Side-chain substitutions in a minibinder against YahA

Target, YahA: MIAKTILEQMGGHRFAAMTGSKNFIDLGIGLQMSLARNMTSANRLKVILDEVTDTYTMCFYRQSVTKNFGIKVKEIAKFEGVYFDMLQSIFTQVTGLYTRF

Starting minibinder: EKLSPEELERAKRLLSMIEKIEEAKKNGELSSFNEDGNELVIPKAFGSDPEEAEILSILLENYDEIKDRIKKALKKQ

In silico complex, binder last:
Amino acid sequence: MIAKTILEQMGGHRFAAMTGSKNFIDLGIGLQMSLARNMTSANRLKVILDEVTDTYTMCFYRQSVTKNFGIKVKEIAKFEGVYFDMLQSIFTQVTGLYTRF
Amino acid sequence: EKLSPEELERAKRLLSMIEKIEEAKKNGELSSFNEDGNELVIPKAFGSDPEEAEILSILLENYDEIKDRIKKALKKQ
């Protein structure tokens, strides 16, 4: 399962415990999560596998529900061509939250 | 005020997804995390539509508040 592999590559349980990330959702080709308070306004992260290049796209964004039951999405930062061993470094660079000791 | 047909459809869709989440929670099917190597249950979005994953993520975080807002709006119809 691609979503589980992504979560494991990000640090699995330790990642969730250290960063406060939660509500992980399997996207079929990726993983979505809710972010804790961090140094940006982002409250969501999507990590999507690009099967052609075997790299990830990381999209940090803010999501909210509008008064008329619409969903508003604002991109905060996006990284393409990300190799699995850079997932944690980029996460910390964007959010300021450490994924390991 | 009365909701437009589009707003009403969105409100009904959100309520339907809340009910699915409540059923999954009752059944222990919402994601859990286990350090000891047990399978992590990561709920799949209710289809391949990325918008449904956004809806699910919101409802996992704040579904009681959104549920109340929806019910109040639907009573006004």

All structures and binding effects described here are computed predictions, and none has been measured.

The first candidate carries E7L+P43R. Binder E7 rests against target N68, and P43 makes a backbone hydrogen bond to target D26. Predicted affinity decreases from that of the starting sequence, which remains the working design. Both contacts survive and R43 adds a backbone bond to target F24, but binder L3 leaves target F69 and binder E39 loses its salt bridge to target K4. These losses may outweigh the gains.

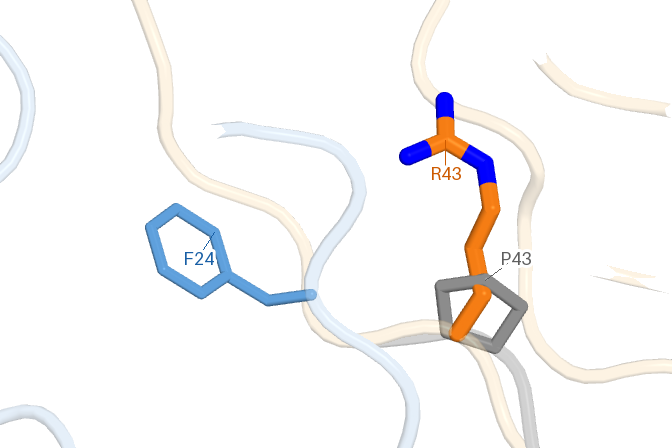
Binder P43R beside target F24, with the old side chain gray, the new one orange and target residues blue. These views use one predicted model apiece and draw its polar contacts as dashes; the discussion ignores those that don't recur across predictions.

L56W+A73L enlarges two side chains on the binder's second helix, which touch target I25 and F69, respectively. Predicted affinity is essentially unchanged, and neither substitution is kept. W56 only grazes I25, while L73 meets F69 as binder L3 and A11 lose it, so the extra bulk seems merely to redistribute packing.

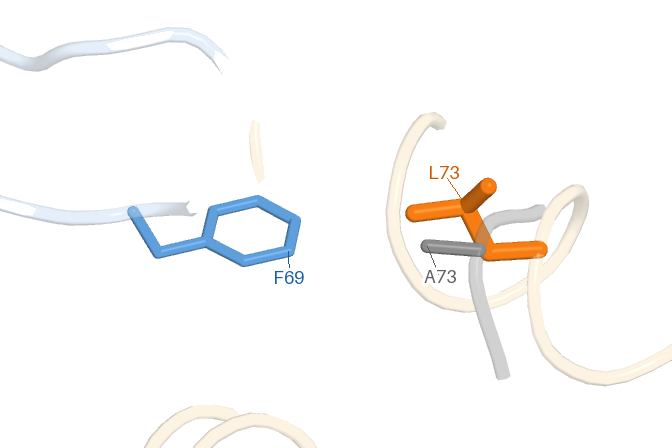
Binder A73L beside target F69.

In E7I+I42R+S57N, the original E7 touches target N68, I42 nestles among target residues including F24, I25 and L31, and S57 hydrogen-bonds to target R44 and Q63. The candidate is expected to be a weaker binder. It cannot be placed reliably on the target, so the cost of putting a charge in a largely nonpolar site is only a possible explanation.

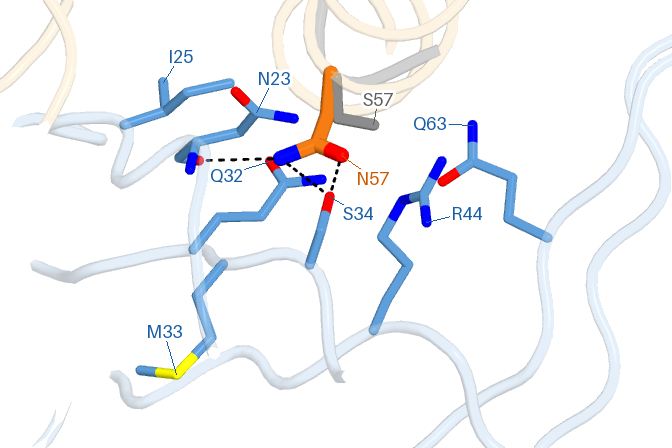
Binder S57N with target Q32, S34, R44, Q63 and their neighbors.

L3F+I70K replaces two binder residues that both lie against target F69. Predicted affinity decreases. No dependable bound arrangement emerges, although lysine is plausibly a poorer partner than isoleucine for that aromatic ring.

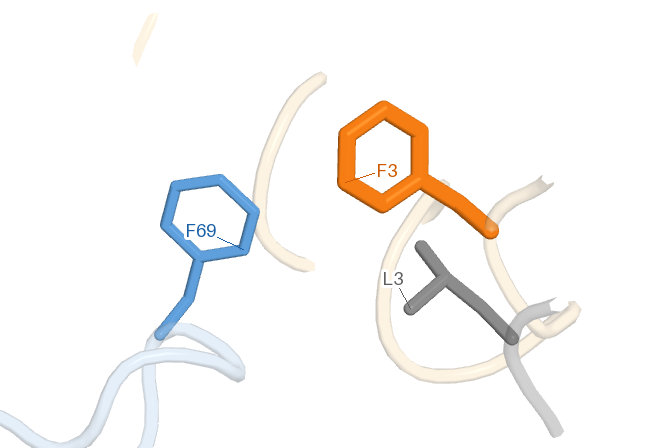
Binder L3F near target F69.

E39K+P43Q alters the binder's loop, where E39 pairs with target K4 and the P43 backbone bonds to target D26. Predicted affinity stays about level, and the working design stands. The salt bridge disappears, but Q43 gains a backbone bond to target F24, presumably through the amide hydrogen that proline lacks. This bond and new packing of binder L40 against target G12, H13 and A16 may compensate.

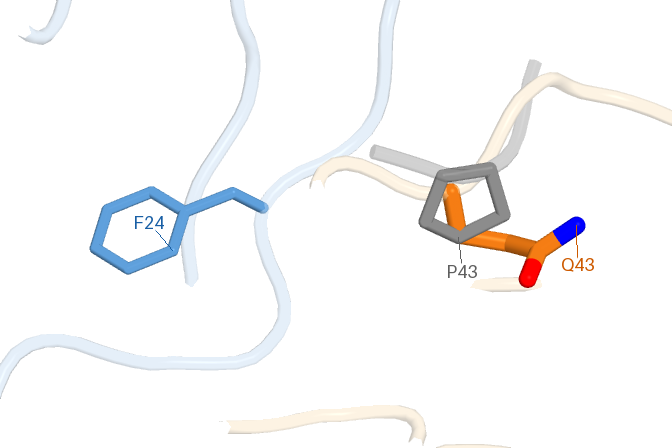
Binder P43Q beside target F24.

Next comes I58L+L60S. Binder I58 sits against target Q63, V65 and I71, and L60 against target N23 and I25. A weaker binder is expected. S60 hydrogen-bonds to N23, but L58 makes only glancing contacts, and binder E54 loses hydrogen bonds to target Q32 and Q63. A looser fit of the second helix is a likely cause.

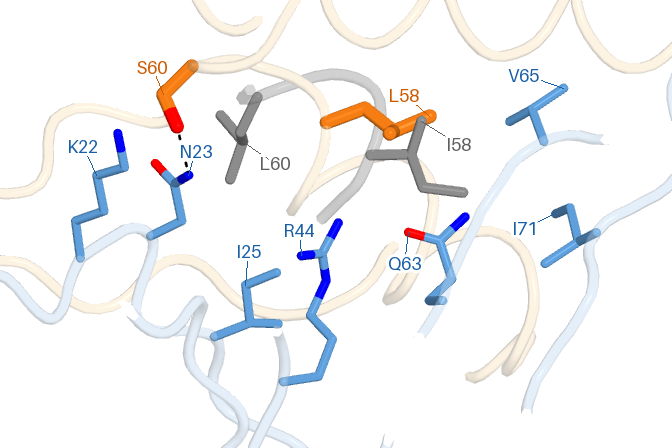
Binder I58L+L60S with target residues including N23, I25, Q63, V65 and I71.

S32P+N62K changes a loop residue and a second-helix residue, neither in lasting contact with the target. Predicted affinity increases, and this becomes the working design. The new side chains also stay clear of the target, but the loop's contacts shift: binder V41 settles against target F24 and D26, and binder I42 gains a backbone bond to F24, while binder P43 loses its bond to D26. Proline may favor this arrangement by restricting the loop, though the two substitutions are not tested apart.

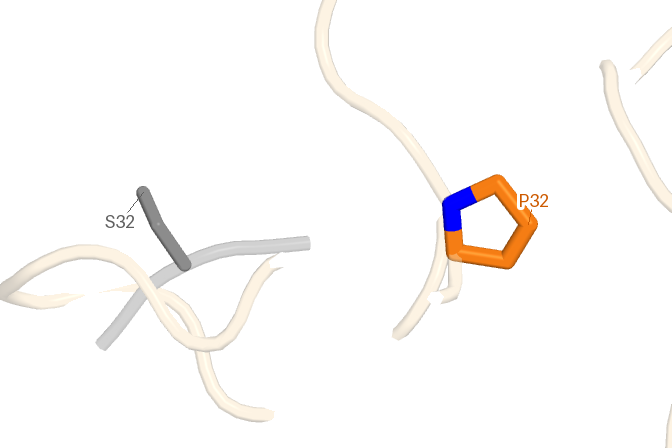
Binder S32P, with the old binder superimposed on the new pose and no target residue near enough to draw.

I42V+E54D+R69T shortens three binder side chains. I42 makes backbone bonds to target F24 and D26; E54 pairs with target K46 and hydrogen-bonds to target Q32, Y61 and Q63; R69 bonds to the backbone of target T66. Predicted affinity decreases sharply. V42 only brushes the target, T69 loses steady contact, and D54 keeps K46 but no longer reaches Y61. Reduced reach at several sites probably adds up.

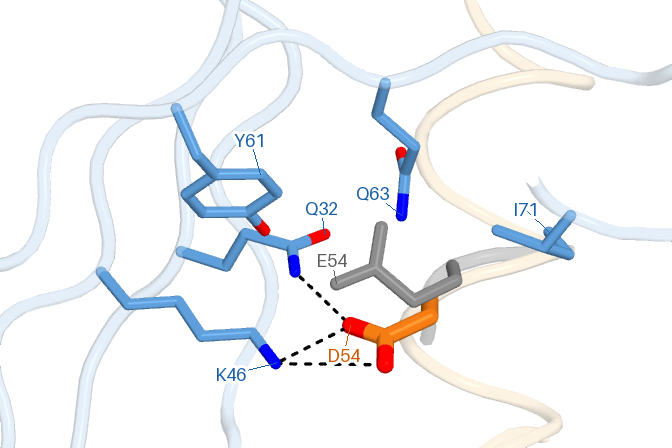
Binder E54D among target Q32, K46, Y61, Q63 and I71.

In F33M+L40S+A53N, binder F33 starts with no regular partner, L40 lies against target L7 and H13, and A53 skims target I25, L27 and Q32. The candidate is expected to be a much stronger binder and becomes the working design. M33 lightly touches target H13, S40 grazes target F24, and N53 keeps alanine's faint contacts. Elsewhere, binder V41 gains target I25, and binder S57 and the E54 backbone bond to target Q32, while the E54 side chain releases target Q32 and Y61. The binder may be seated better, but these contacts do not clearly explain so large a gain or single out one substitution.

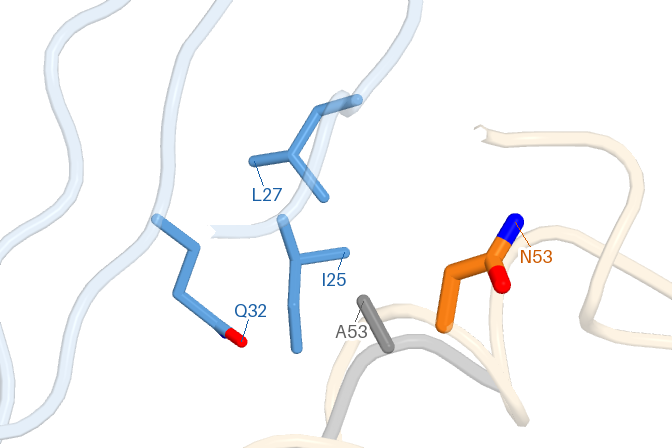
Binder A53N near target I25, L27 and Q32.

P43Q+E51L+E54K follows. Binder P43 now just grazes target D26, E51 has no steady partner, and E54 forms a salt bridge with target K46. Predicted affinity decreases greatly. Q43 makes backbone bonds to target F24 and D26, and both L51 and K54 reach target I71, but the salt bridge is gone. Placing a positive charge near K46 is the likely penalty.

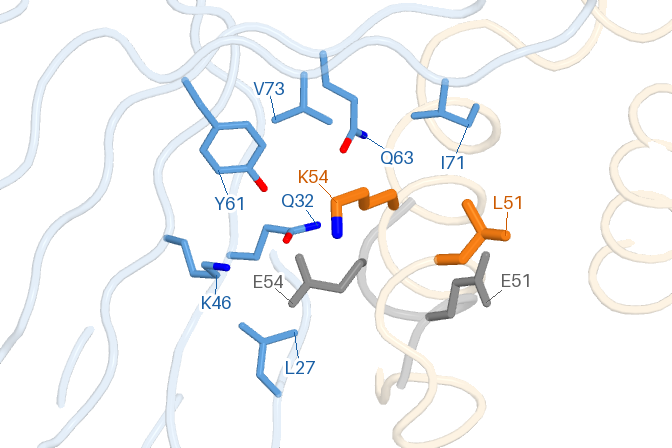
Binder E51L+E54K with target residues including K46, Q63, I71 and V73.

E35G+N38V+E61D changes two binder loop residues that lack stable contacts, along with E61, which pairs with target R44. A much weaker binder is expected. D61 keeps R44 and adds target K22 and N23, and V38 brushes target H13. However, binder E39 loses its hydrogen bond to H13, the binder E54 backbone releases target Q32, and binder I58 leaves R44. The added polar contacts may come at the expense of overall fit.

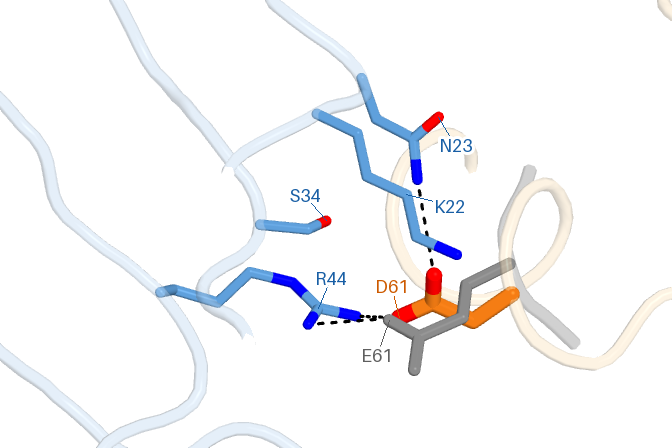
Binder E61D with target K22, N23, S34 and R44.

For E7N+G37M+P43Y, the original E7 touches target N68, while G37 and P43 skim target H13 and D26, respectively. Predicted affinity decreases steeply. N7 and M37 keep similar contacts and Y43 makes backbone bonds to target F24 and D26, but binder R10 loses its bond to the N68 backbone and binder E39 leaves H13. Those indirect losses may account for the result.

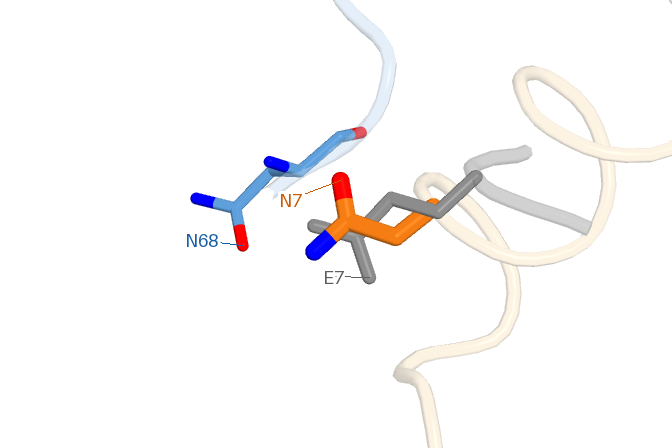
Binder E7N beside target N68.

E39P+L60Y+R69F replaces binder E39, which hydrogen-bonds to target H13, L60, which touches target N23, and R69, which bonds to the backbone of target V65 and T66. This is expected to be a far weaker binder. All three new residues find packing, P39 against target L7, H13 and F24, Y60 against N23, and the phenylalanine against target N68 and F69. Such contact apparently cannot replace the lost hydrogen bonds.

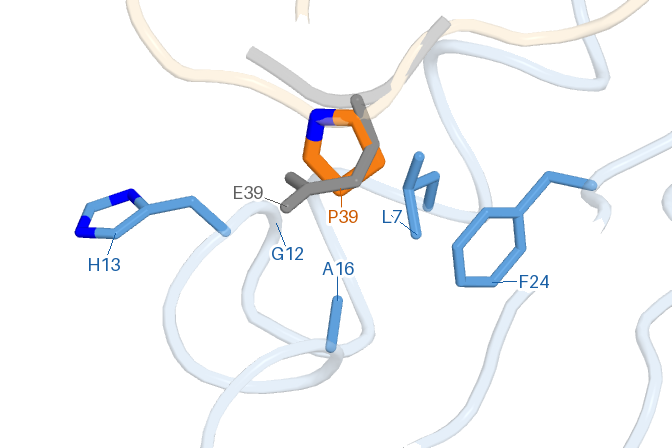
Binder E39P among target L7, G12, H13, A16 and F24.

E35G+E54K removes two binder glutamates, one without a steady partner and the other paired with target K46. There is a large decrease in predicted affinity. The modelled complex is too uncertain to read for contacts, though repulsion from K46 would fit.

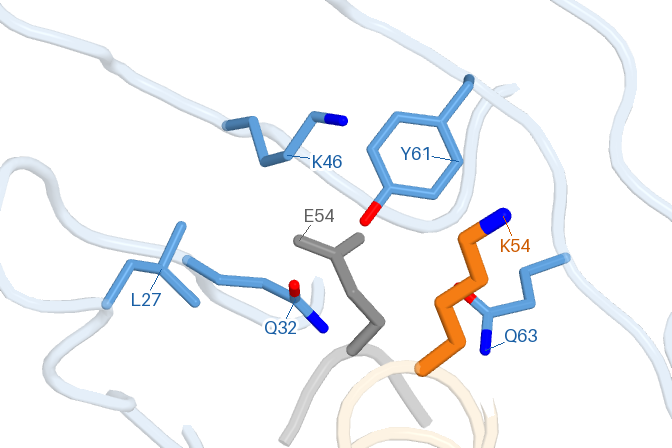
Binder E54K with target L27, Q32, K46, Y61 and Q63.

In E7D+P43R+I58Y, binder E7 initially meets target N68, P43 grazes target D26, and I58 fits against target R44, Q63 and S64. Predicted affinity decreases substantially. D7 keeps N68, R43 makes backbone bonds to target F24 and D26, and Y58 extends to target V65. Yet binder R10 and E39 lose their bonds to target N68 and H13, as they do with E7N+G37M+P43Y, which suggests a shared disturbance.

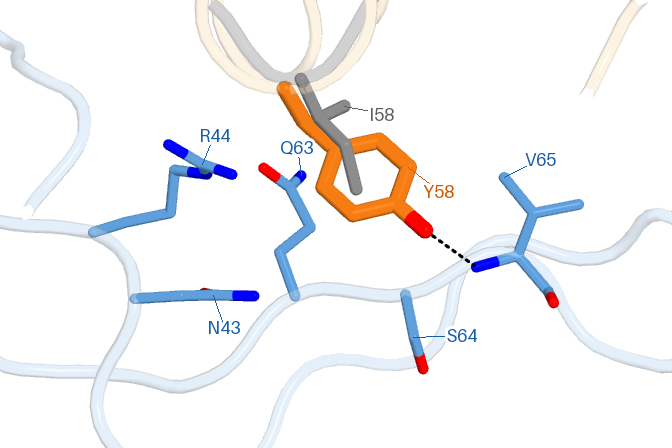
Binder I58Y with target N43, R44, Q63, S64 and V65.

D49E+E54K lengthens a binder loop residue that has no regular contact and reverses the charge facing target K46. A much weaker binder is expected. E49 remains unengaged, and K54 keeps only a backbone bond to target Q63. Because D49E is conservative, the charge reversal is the more probable cause.

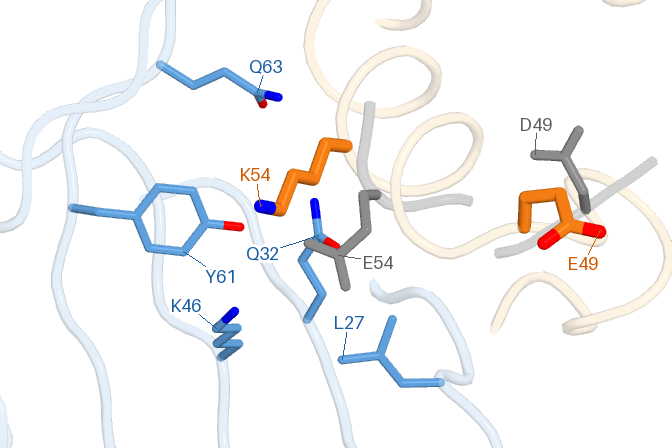
Binder D49E+E54K with target L27, Q32, K46, Y61 and Q63.

I42L+E61D changes binder I42, which touches target I25 and makes backbone bonds to target F24 and D26, and binder E61, the partner of target R44. Predicted affinity decreases sharply. L42 keeps the backbone bonds but loses I25, and D61 pairs with target K22 and R44. As in the earlier E61D candidate, binder E54 and I58 lose target Q32 and R44, respectively, so the shorter acid may pull the helix out of place.

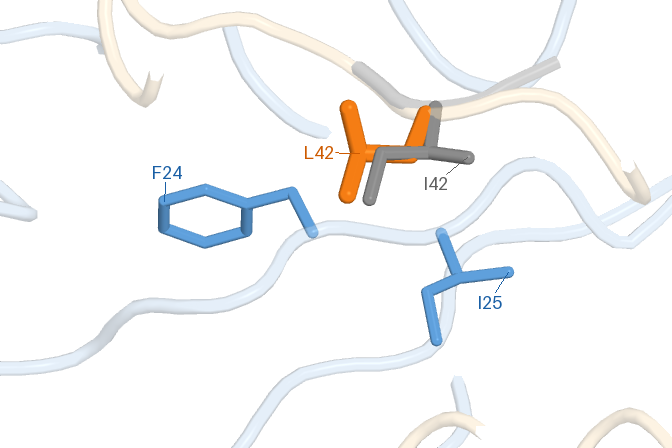
Binder I42L beside target F24 and I25.

L8I+E54K alters a first-helix binder residue with no lasting target contact, together with the partner of target K46. The candidate is expected to be a far weaker binder. No reliable placement is found, but every candidate containing E54K fares similarly whatever accompanies it, which points to the charge reversal.

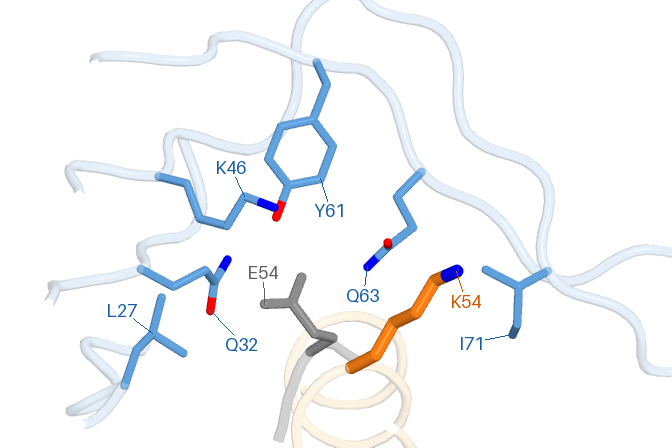
Binder E54K with target L27, Q32, K46, Y61, Q63 and I71.

The best design overall carries S32P+F33M+L40S+A53N+N62K. Its interface is modelled with confidence, and it is expected to be a much stronger binder than the starting sequence.

Final minibinder: EKLSPEELERAKRLLSMIEKIEEAKKNGELSPMNEDGNESVIPKAFGSDPEENEILSILLEKYDEIKDRIKKALKKQ

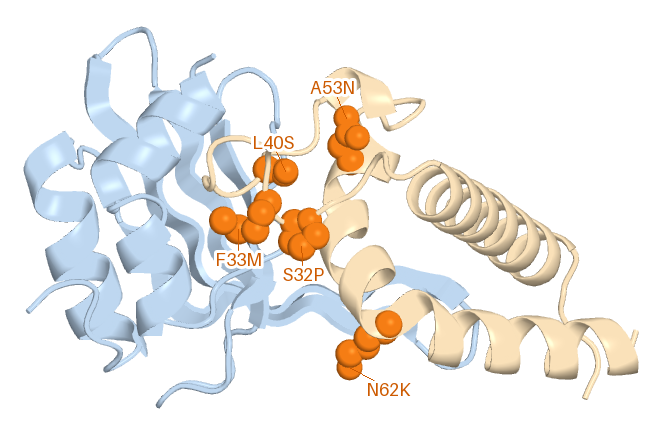
The final complex, with the target pale blue, the binder pale orange and side chains that differ from the start as orange spheres.

The predictions favor a binder whose second helix presents glutamates at positions 54 and 61 to target K46 and R44. Around them, they favor a small hydrogen-bonding residue at binder 57 for target Q32, isoleucine at binder 58, and arginine at binder 69 to reach the backbone of target V65 and T66. In the binder's loop, V41 and I42 lie along target F24 to D26, combining nonpolar packing with backbone hydrogen bonds, while E39 bonds to target H13. Nonpolar binder residues L3, A11, L14, I70 and A73 surround target F69. The retained substitutions touch the target lightly or not at all, and probably help by positioning these features.

The predictions most consistently disfavor lysine at binder 54. With less certainty, since substitutions come in groups, they also disfavor shortening either glutamate, replacing binder I42 or I58 even with leucine, and trading the hydrogen bonds of binder E39 and R69 for nonpolar contact. Added contacts alone do not ensure higher predicted affinity: every replacement of binder P43 gains backbone bonding, yet none belongs to an improved candidate.